The binder covered a largely helical surface of a peptidase family M48 protein from Bryocella elongata, where nonpolar side chains lay between charged residues and adjoining loops. All structures and binding effects described here were computed rather than measured, and experiments might show otherwise.

Target sequence: MMDRLTTPDFIDALCVHEAAHVIYNERRGPCFYNVLKTRITCDSQTGIWGGQFGAIEQHEPFCWDGNHSTFEHWLMGDAQAGAAGSVAAQRLYPALDDHGEEGDRRKFLALCEQLKEHPYAPRVHVDMFWAVAKDIVRRQLDSEPTLMQRIHEKAVELRPRLGF

Starting minibinder, 66 residues: MKDPEKMTHEEVVEELRKKAKELKDNGFPSPRSRSIYNFLQIVLEEIPPGGNLEILKDVYVYVMSQ

Predicted complex (target, then binder):
């Protein structure tokens, strides 16, 4: 039986997985992340926030124009960054039996559980956020060829940091 | 509520647009209704055209049951 850590496709898929997380967190940009970061300590790459629900001011006037800077937009961005790893890895290495979705999904659901008492927390079923986020990521990877190239370049950069 | 198993992509999207308009026209009677509206705006902005039909049907079933 072949060790997964010595299989070239598994190593490459792992690097792509982690690179996609990085690229998707960069894509969130300051507008979603900075609104929340000026009010809370939240690492979107880990899904852990600093336990400061009351720091979110999503009802400021510039957020009244629909989907700009709402809590749901922030949460969707986090779901997309979380889903990006497995979606990108699956797109490039579909023959592998595991692309690491379950761990990232559990982190997202745990974040949502921590947030459910927050005054701005979504009242929408969190599994639908994850499913929608996966679909959005999949469509973006299909329609933006430079996005996959950026993820690939980041994966090459990350490979030595991951011990490969 | 229509049978989601018999709906086309366009039918689901149109029903979701109608629900979002209904929530807004009703003035968001609860924080839940505003959250559903915000979620629908994300879905409608990001997924059409060509979004995954089964995911859109799941969204339809959820929001129509609210």
């Amino acid at each position: 039986m072949m060790d997964r850590l010595t299989t070239p496709d598994f190593i490459d898929a792992l690097c792509v997985h982690e690179a996609a997380h990085v690229i998707y967190n960069e894509r969130r940009g300051p507008c979603f992340y900075n609104v929340l970061k000026t009010r809370i300590t939240c690492d979107s790459q880990t899904g852990i926030w600093g336990g400061q629900f009351g720091a979110i001011e999503q009802h400021e006037p510039f957020c009244w124009d629909g989907n700009h800077s709402t809590f749901e937009h922030w949460l969707m961005g986090d779901a997309q960054a979380g889903a990006a790893g497995s979606v990108a890895a699956q797109r490039l290495y579909p023959a592998l039996d595991d692309h690491g979705e379950e761990g990232d999904r559990r982190k997202f659901l745990a974040l949502c559980e921590q947030l459910k008492e927050h005054p701005y927390a979504p009242r929408v079923h969190v599994d639908m956020f994850w499913a929608v986020a996966k679909d959005i990521v999949r469509r973006q990877l299909d329609s933006e060829p430079t996005l996959m190239q950026r993820i690939h370049e980041k994966a090459v950069e990350l490979r030595p940091r991951l011990g490969f | 509520m229509k049978d989601p198993e018999k709906m086309t992509h366009e039918e689901v999207v149109e029903e979701l647009r109608k629900k979002a308009k209904e929530l807004k026209d009703n003035g968001f009677p609860s924080p839940r209704s505003r959250s559903i509206y915000n979620f629908l705006q994300i879905v409608l902005e990001e997924i059409p055209p060509g979004g995954n039909l089964e995911i859109l049907k799941d969204v339809y079933v959820y929001v129509m049951s609210q």

The binder met the target through helix 2, helix 3 and the loop between them. Each step mutated the parent, meaning the best design up to that point, and was compared with it.

Step 1 introduced Phe39Asp in helix 2, where the phenylalanine lay against target Met76, Val124, Met128, Phe129 and Val132. In the model, this appeared to leave the binder far worse at binding the target. No reliable pose emerged, probably because a small, charged side chain could neither fill this nonpolar site nor repay the cost of shedding its water.

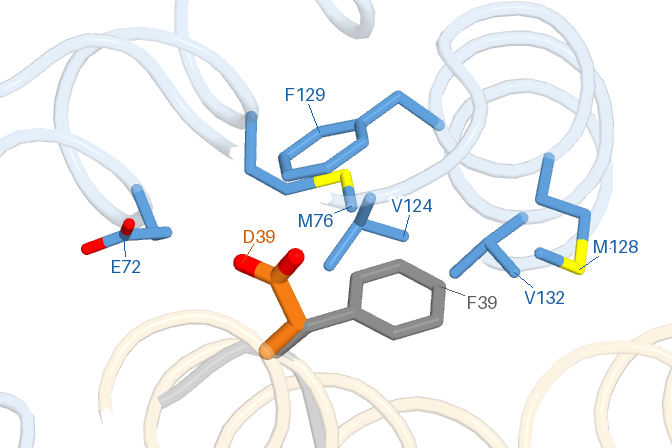
Phe39Asp overlaid on the parent's pose, with the old side chain gray, the new one orange and target residues, including Met76, Phe129 and Val132, blue. These views use one predicted model apiece and draw its polar contacts as dashes; the text follows the consensus of the predictions, so the two can differ.

Step 2, Asn38Ser, shortened a helix 2 residue that touched target Thr70 and hydrogen-bonded to target Glu72. Given this mutation, binding was expected to diminish. Serine still touched Glu72 but lost the hydrogen bond and the Thr70 contact, suggesting that the reach of asparagine mattered.

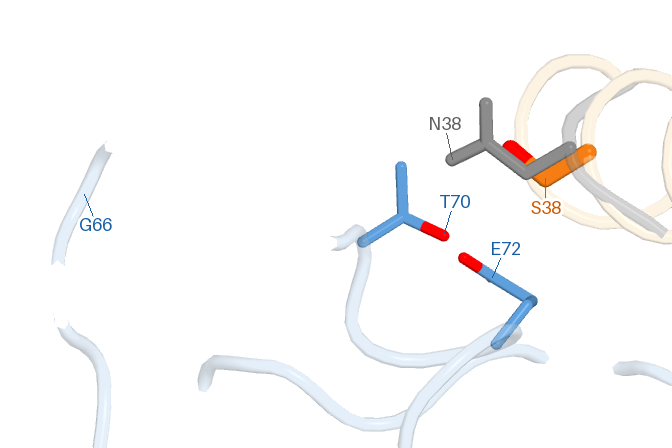
Asn38Ser with target Gly66, Thr70 and Glu72.

Step 3 combined Ile55Asn in the loop with Tyr62Phe and Ser65Thr in helix 3. The isoleucine had rested on target Val132 and Asp135. The tyrosine had touched target Val124, His125 and Met128 and hydrogen-bonded to the backbone of Arg123 and His125, while the serine had no stable contact. Relative to the parent, predicted binding improved, and all three mutations were carried forward.

Binder Asn55 formed side-chain and backbone hydrogen bonds with target Asp135, Phe62 retained only the contact with target Met128, and Thr65 remained uninvolved. Binder Glu54 also gained a backbone hydrogen bond with target Asp135, and binder Glu46 engaged target Arg139. Better polar pairing along the loop was a plausible cause, although this step alone could not apportion credit.

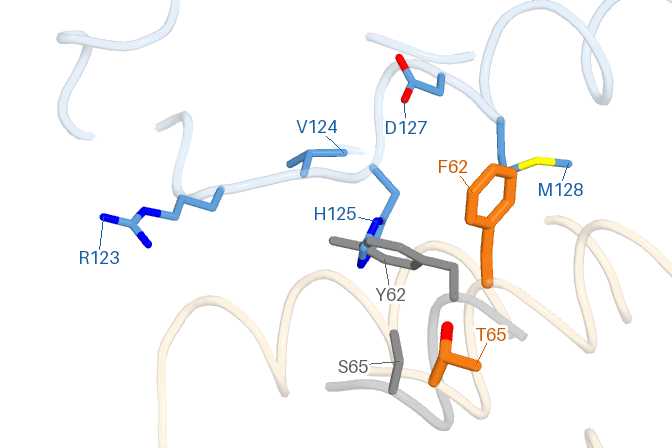
Tyr62Phe and Ser65Thr with target Arg123, Val124, His125 and Met128.

Step 4, Asn55Asp, replaced the loop amide bonded to target Asp135. According to the prediction, this made the binder much worse at holding the target. The hydrogen bonds from binder positions 54 and 55 to Asp135 disappeared. Because aspartate is nearly the same size as asparagine, the likely causes were repulsion between neighbouring carboxylates and loss of a hydrogen-bond donor.

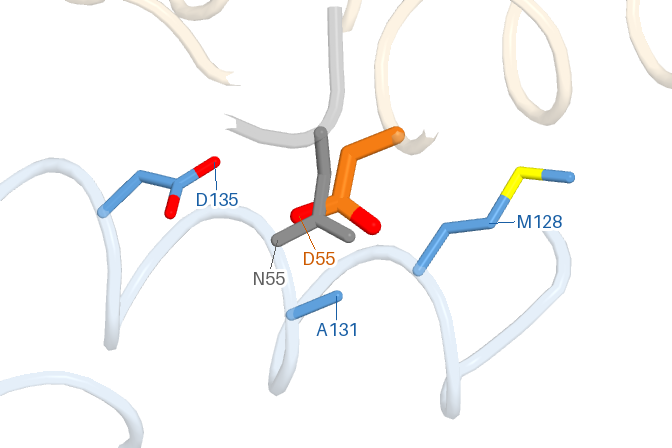
Asn55Asp with target Met128, Ala131 and Asp135.

Step 5 made Pro31Ser in helix 2, Pro48Leu in the loop and Val59Ala in helix 3, at residues touching target Pro122, Arg139 and Met128, respectively. The modelled binder appeared far poorer at binding and could not be placed with confidence. Removing prolines may have loosened the backbone, and alanine offered less nonpolar surface, but these effects were not separated.

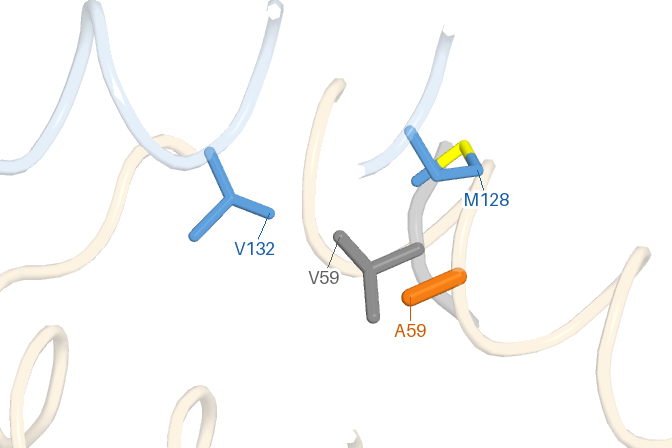
Val59Ala with target Met128 and Val132.

Step 6 placed Arg32Ile, Phe39Glu and Glu45Val in helix 2. The arginine had grazed target Arg123 and His125, the phenylalanine had occupied the nonpolar patch, and the glutamate had just reached target His73. With these mutations, greatly diminished binding was expected, and the pose was uncertain. A charge in the nonpolar patch would explain this, as in step 1, though the other mutations may have contributed.

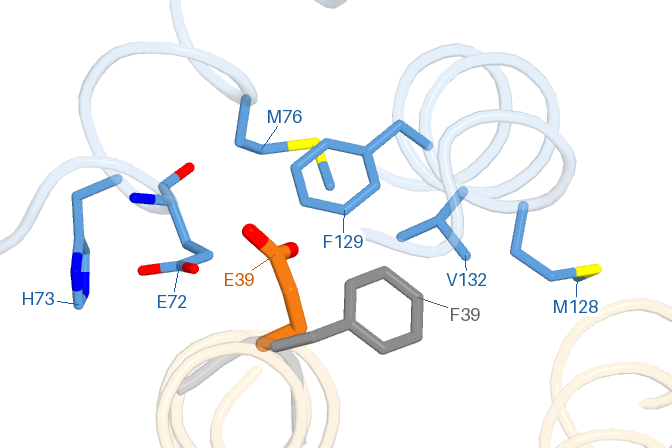
Phe39Glu overlaid on the parent's pose, with target Met76, Met128, Phe129 and Val132.

Step 7, Glu46Ala, trimmed a helix 2 residue that touched target Ile136 and formed a salt bridge and a backbone hydrogen bond with target Arg139. Computed binding improved over the parent, and the mutation was kept. Alanine held on to Ile136 but gave up Arg139, while binder Ser35 regained its contacts with target Arg123, and binder Phe39 with target Val124. The smaller side chain may have let the helix settle more favorably, outweighing a salt bridge that had to compete with water.

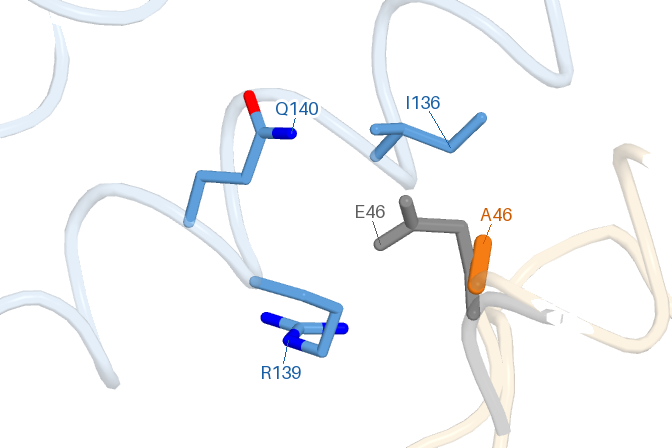
Glu46Ala with target Ile136, Arg139 and Gln140.

Step 8, Leu53Lys, altered a loop residue lying against target Asp135. The prediction made this binder far worse at holding the target. Despite its complementary charge, lysine found no lasting partner, and binder Arg32 and Ser35 lost contacts with target Arg123. Leucine may have supported a loop shape that positioned the rest of the interface.

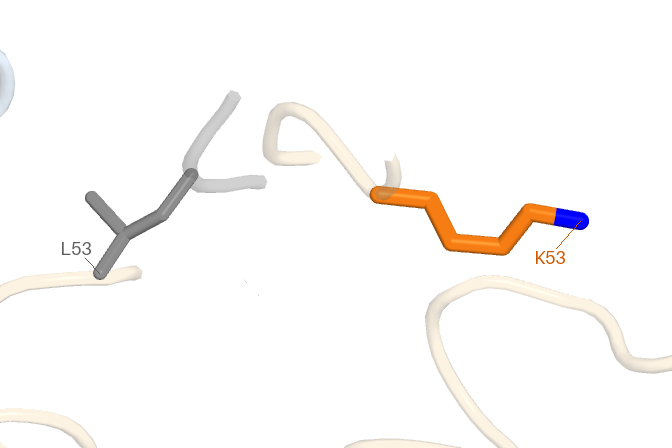
Leu53Lys with the parent overlaid on the new pose and no target residue near enough to draw.

Step 9 introduced Asp58Met in helix 3, where the aspartate only brushed target Met128. In the model, the binder appeared much less able to bind. Methionine made fuller contact with Met128, but binder Ser35 lost its hydrogen bond to target Arg123, and binder Leu53 and Glu54 lost contacts with target Asp135. The local gain seemed to come at the expense of the wider fit.

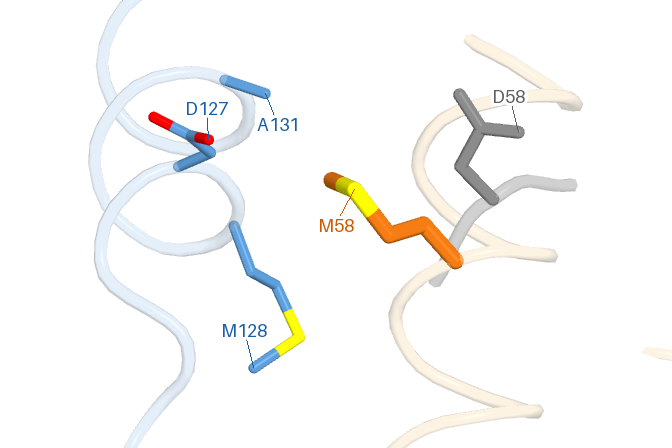
Asp58Met with target Asp127, Met128 and Ala131.

Step 10 joined Ile36Ala and Phe39Lys in helix 2 with Glu54Phe in the loop. The isoleucine had skimmed target Val124, and the phenylalanine had covered the nonpolar patch. The glutamate had a salt bridge with target Arg138 and a backbone hydrogen bond with the like-charged Asp135. Given these mutations, binding was expected to fall sharply, and no dependable pose was found. A positive charge probably suited the patch no better than a negative one, although removal of the salt bridge could also have mattered.

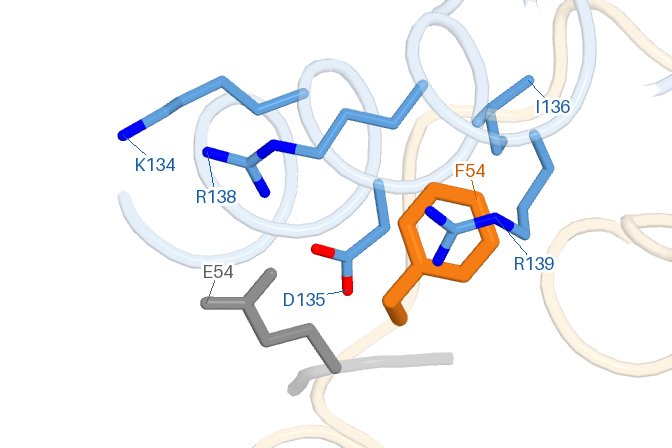
Glu54Phe overlaid on the parent's pose, with target Asp135, Arg138 and Arg139.

Step 11, Phe62Gln, removed a helix 3 ring that lay on target Val124, His125 and Met128. Against the parent, predicted binding deteriorated. Glutamine retained His125 and Met128 but lost Val124, suggesting that a flexible polar side chain covered this edge of the patch less well.

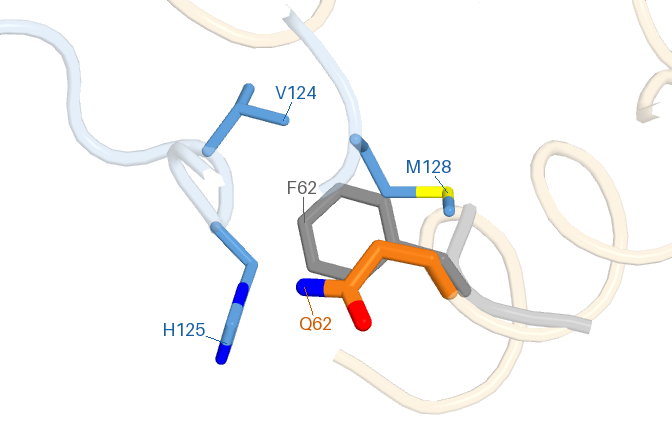
Phe62Gln with target Val124, His125 and Met128.

Step 12, Ile42Gln, changed a helix 2 residue seated against target Glu72, His73 and Met76. According to the prediction, the binder held the target far less well. Glutamine still touched His73 and Met76 and added a hydrogen bond to His73, but lost Glu72. The new bond apparently did not compensate for replacing a branched hydrocarbon with an amide beside the nonpolar patch.

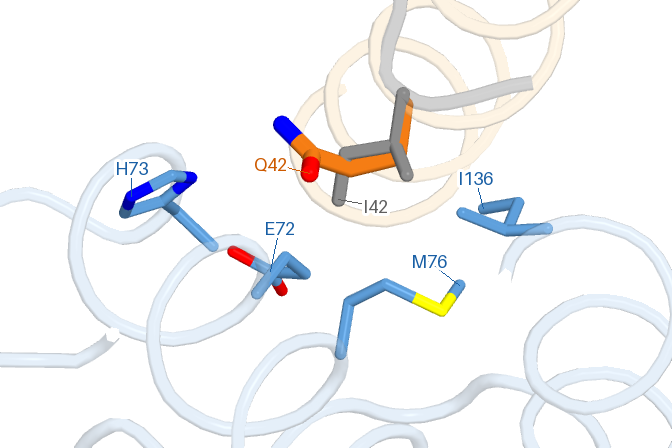
Ile42Gln with target Glu72, His73 and Met76.

Step 13, Asp58Tyr, returned to the helix 3 aspartate at the margin of target Met128. In the model, this appeared to leave a poorer binder. Tyrosine lay against target Met128 and Ala131, so the contacts did not explain the decline. Together with Asp58Met, it suggested that a small polar or acidic residue suited this position better than a bulky, more hydrophobic one.

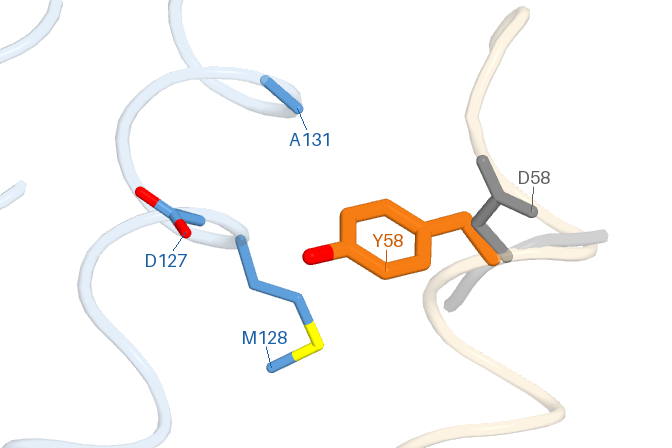
Asp58Tyr with target Asp127, Met128 and Ala131.

Step 14 combined Asn38Glu in helix 2 with Asp58Met and Phe62Tyr in helix 3. On the target, the asparagine had engaged Thr70 and Glu72, the aspartate had grazed Met128, and the phenylalanine had covered Val124, His125 and Met128. For this combination, much weaker binding was expected. Tyrosine gained a hydrogen bond to the target Arg123 backbone and methionine met Met128, but glutamate touched Glu72 without bonding to it. Adjacent acids may have added to the penalty already seen for Asp58Met alone.

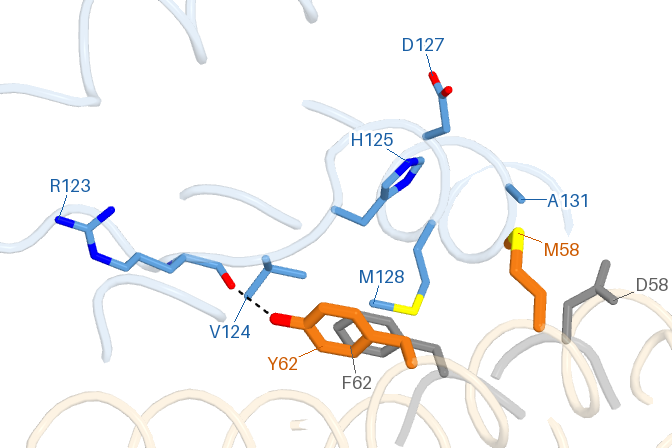
Phe62Tyr and Asp58Met with target Arg123, Val124, His125 and Met128.

Step 15, Glu45Leu, replaced a helix 2 residue in marginal contact with target His73. Relative to the parent, computed binding declined. Leucine made no persistent contact, and although binder Leu53 reached target Arg139, binder Arg32 and Ser35 lost contacts with target Arg123. The effect was probably indirect, perhaps through the seating of helix 2.

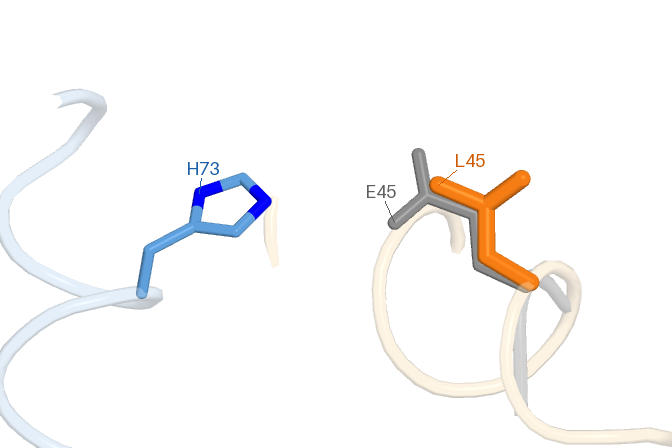
Glu45Leu with target His73.

Step 16 made Phe39Tyr and Val43Leu in helix 2 and Glu54Leu in the loop. The phenylalanine had filled the nonpolar patch, the valine had touched target Val132, and the glutamate had bonded to target Asp135 and Arg138. The prediction left the binder far worse at holding the target, with no trustworthy pose. An added hydroxyl, crowding near Val132 or loss of the salt bridge could each have been responsible.

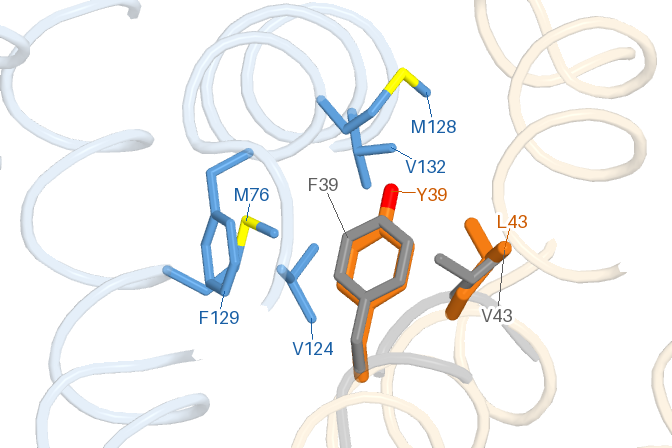
Phe39Tyr and Val43Leu overlaid on the parent's pose, with target Met76, Phe129 and Val132.

Step 17, Asn55Ile, restored the starting loop residue in place of an amide that touched target Ala131 and hydrogen-bonded to target Asp135. In the model, the reversion appeared to weaken binding. Isoleucine touched Asp135 without bonding to it, and binder Leu53 and Glu54 lost contacts there, although binder Asn52 gained a hydrogen bond. This isolated a predicted benefit of asparagine, most likely as a neutral donor to the target carboxylate.

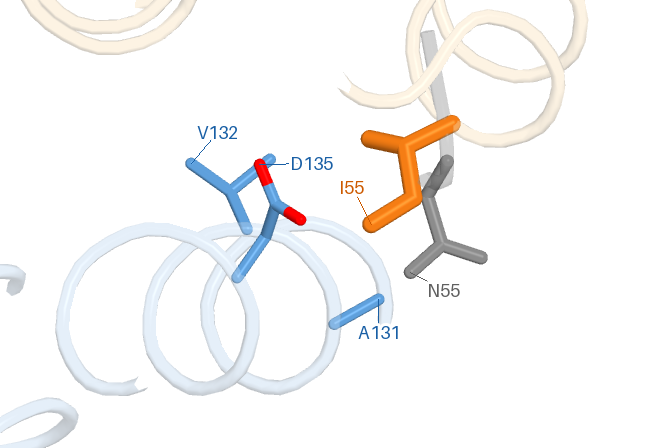
Asn55Ile with target Ala131, Val132 and Asp135.

Step 18 introduced Lys24Tyr in helix 1, Phe62Tyr in helix 3 and Gln66Asn at the C terminus. Only the phenylalanine had made stable contacts, with target Val124, His125 and Met128. Given these mutations, greatly reduced binding was expected. The pose shifted: binder Tyr62 hydrogen-bonded to target Glu72, and binder Arg32 left target Arg123 for a salt bridge with the same glutamate. Binder Tyr24 had no steady partner, and Asn66 only grazed target Arg123. The hydroxyl may have encouraged the shift, but tyrosine had fitted the usual pose in earlier designs and could not alone account for it.

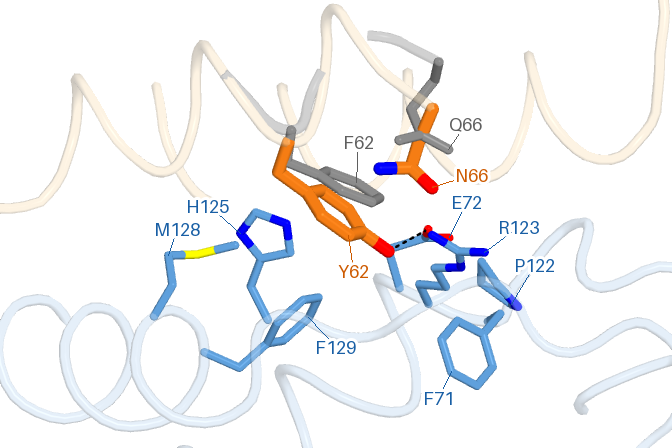
Phe62Tyr and Gln66Asn, with the parent overlaid on the new pose, near target Glu72, Arg123, His125 and Met128.

The best design overall was that of step 7, which carried Glu46Ala, Ile55Asn, Tyr62Phe and Ser65Thr. It was predicted to bind far better than the starting design, and its interface was modelled with confidence.

Final sequence: MKDPEKMTHEEVVEELRKKAKELKDNGFPSPRSRSIYNFLQIVLEAIPPGGNLENLKDVYVFVMTQ

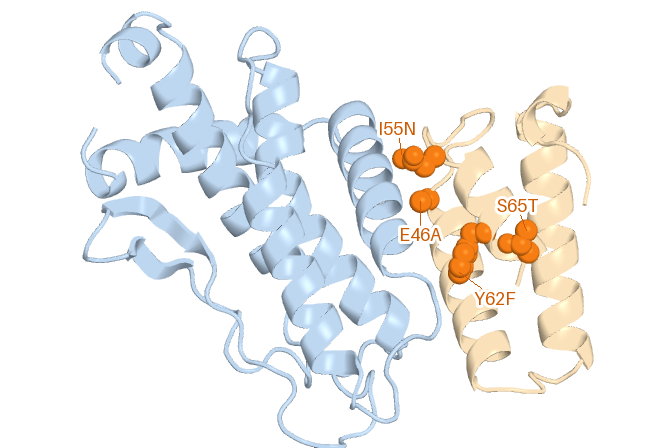
The whole final complex, with the target pale blue, the binder pale orange and side chains differing from the start as orange spheres.

The predictions favored a nonpolar centre, with binder Phe39 on the target patch of Met76, Val124, Met128, Phe129 and Val132, flanked by binder Ile42, Val43, Val59 and an aromatic ring at position 62. Around it they favored neutral amides facing the target's acids, with binder Asn38 at target Glu72 and binder Asn55 at target Asp135. Alanine was preferred to glutamate at binder position 46, and leucine to lysine at 53. Binder Arg32 and Ser35 met target Arg123, and binder Glu54 paired with target Arg138, though none of these was mutated alone.

The predictions disfavored charge or added polarity in the nonpolar centre, acidic side chains facing target Asp135 and possibly Glu72, and hydrophobic replacements for the peripheral binder residues Glu45 and Asp58. An extra local contact was often no advantage, and the favored design kept the central patch covered while engaging target Arg123 on one side and Asp135 on the other.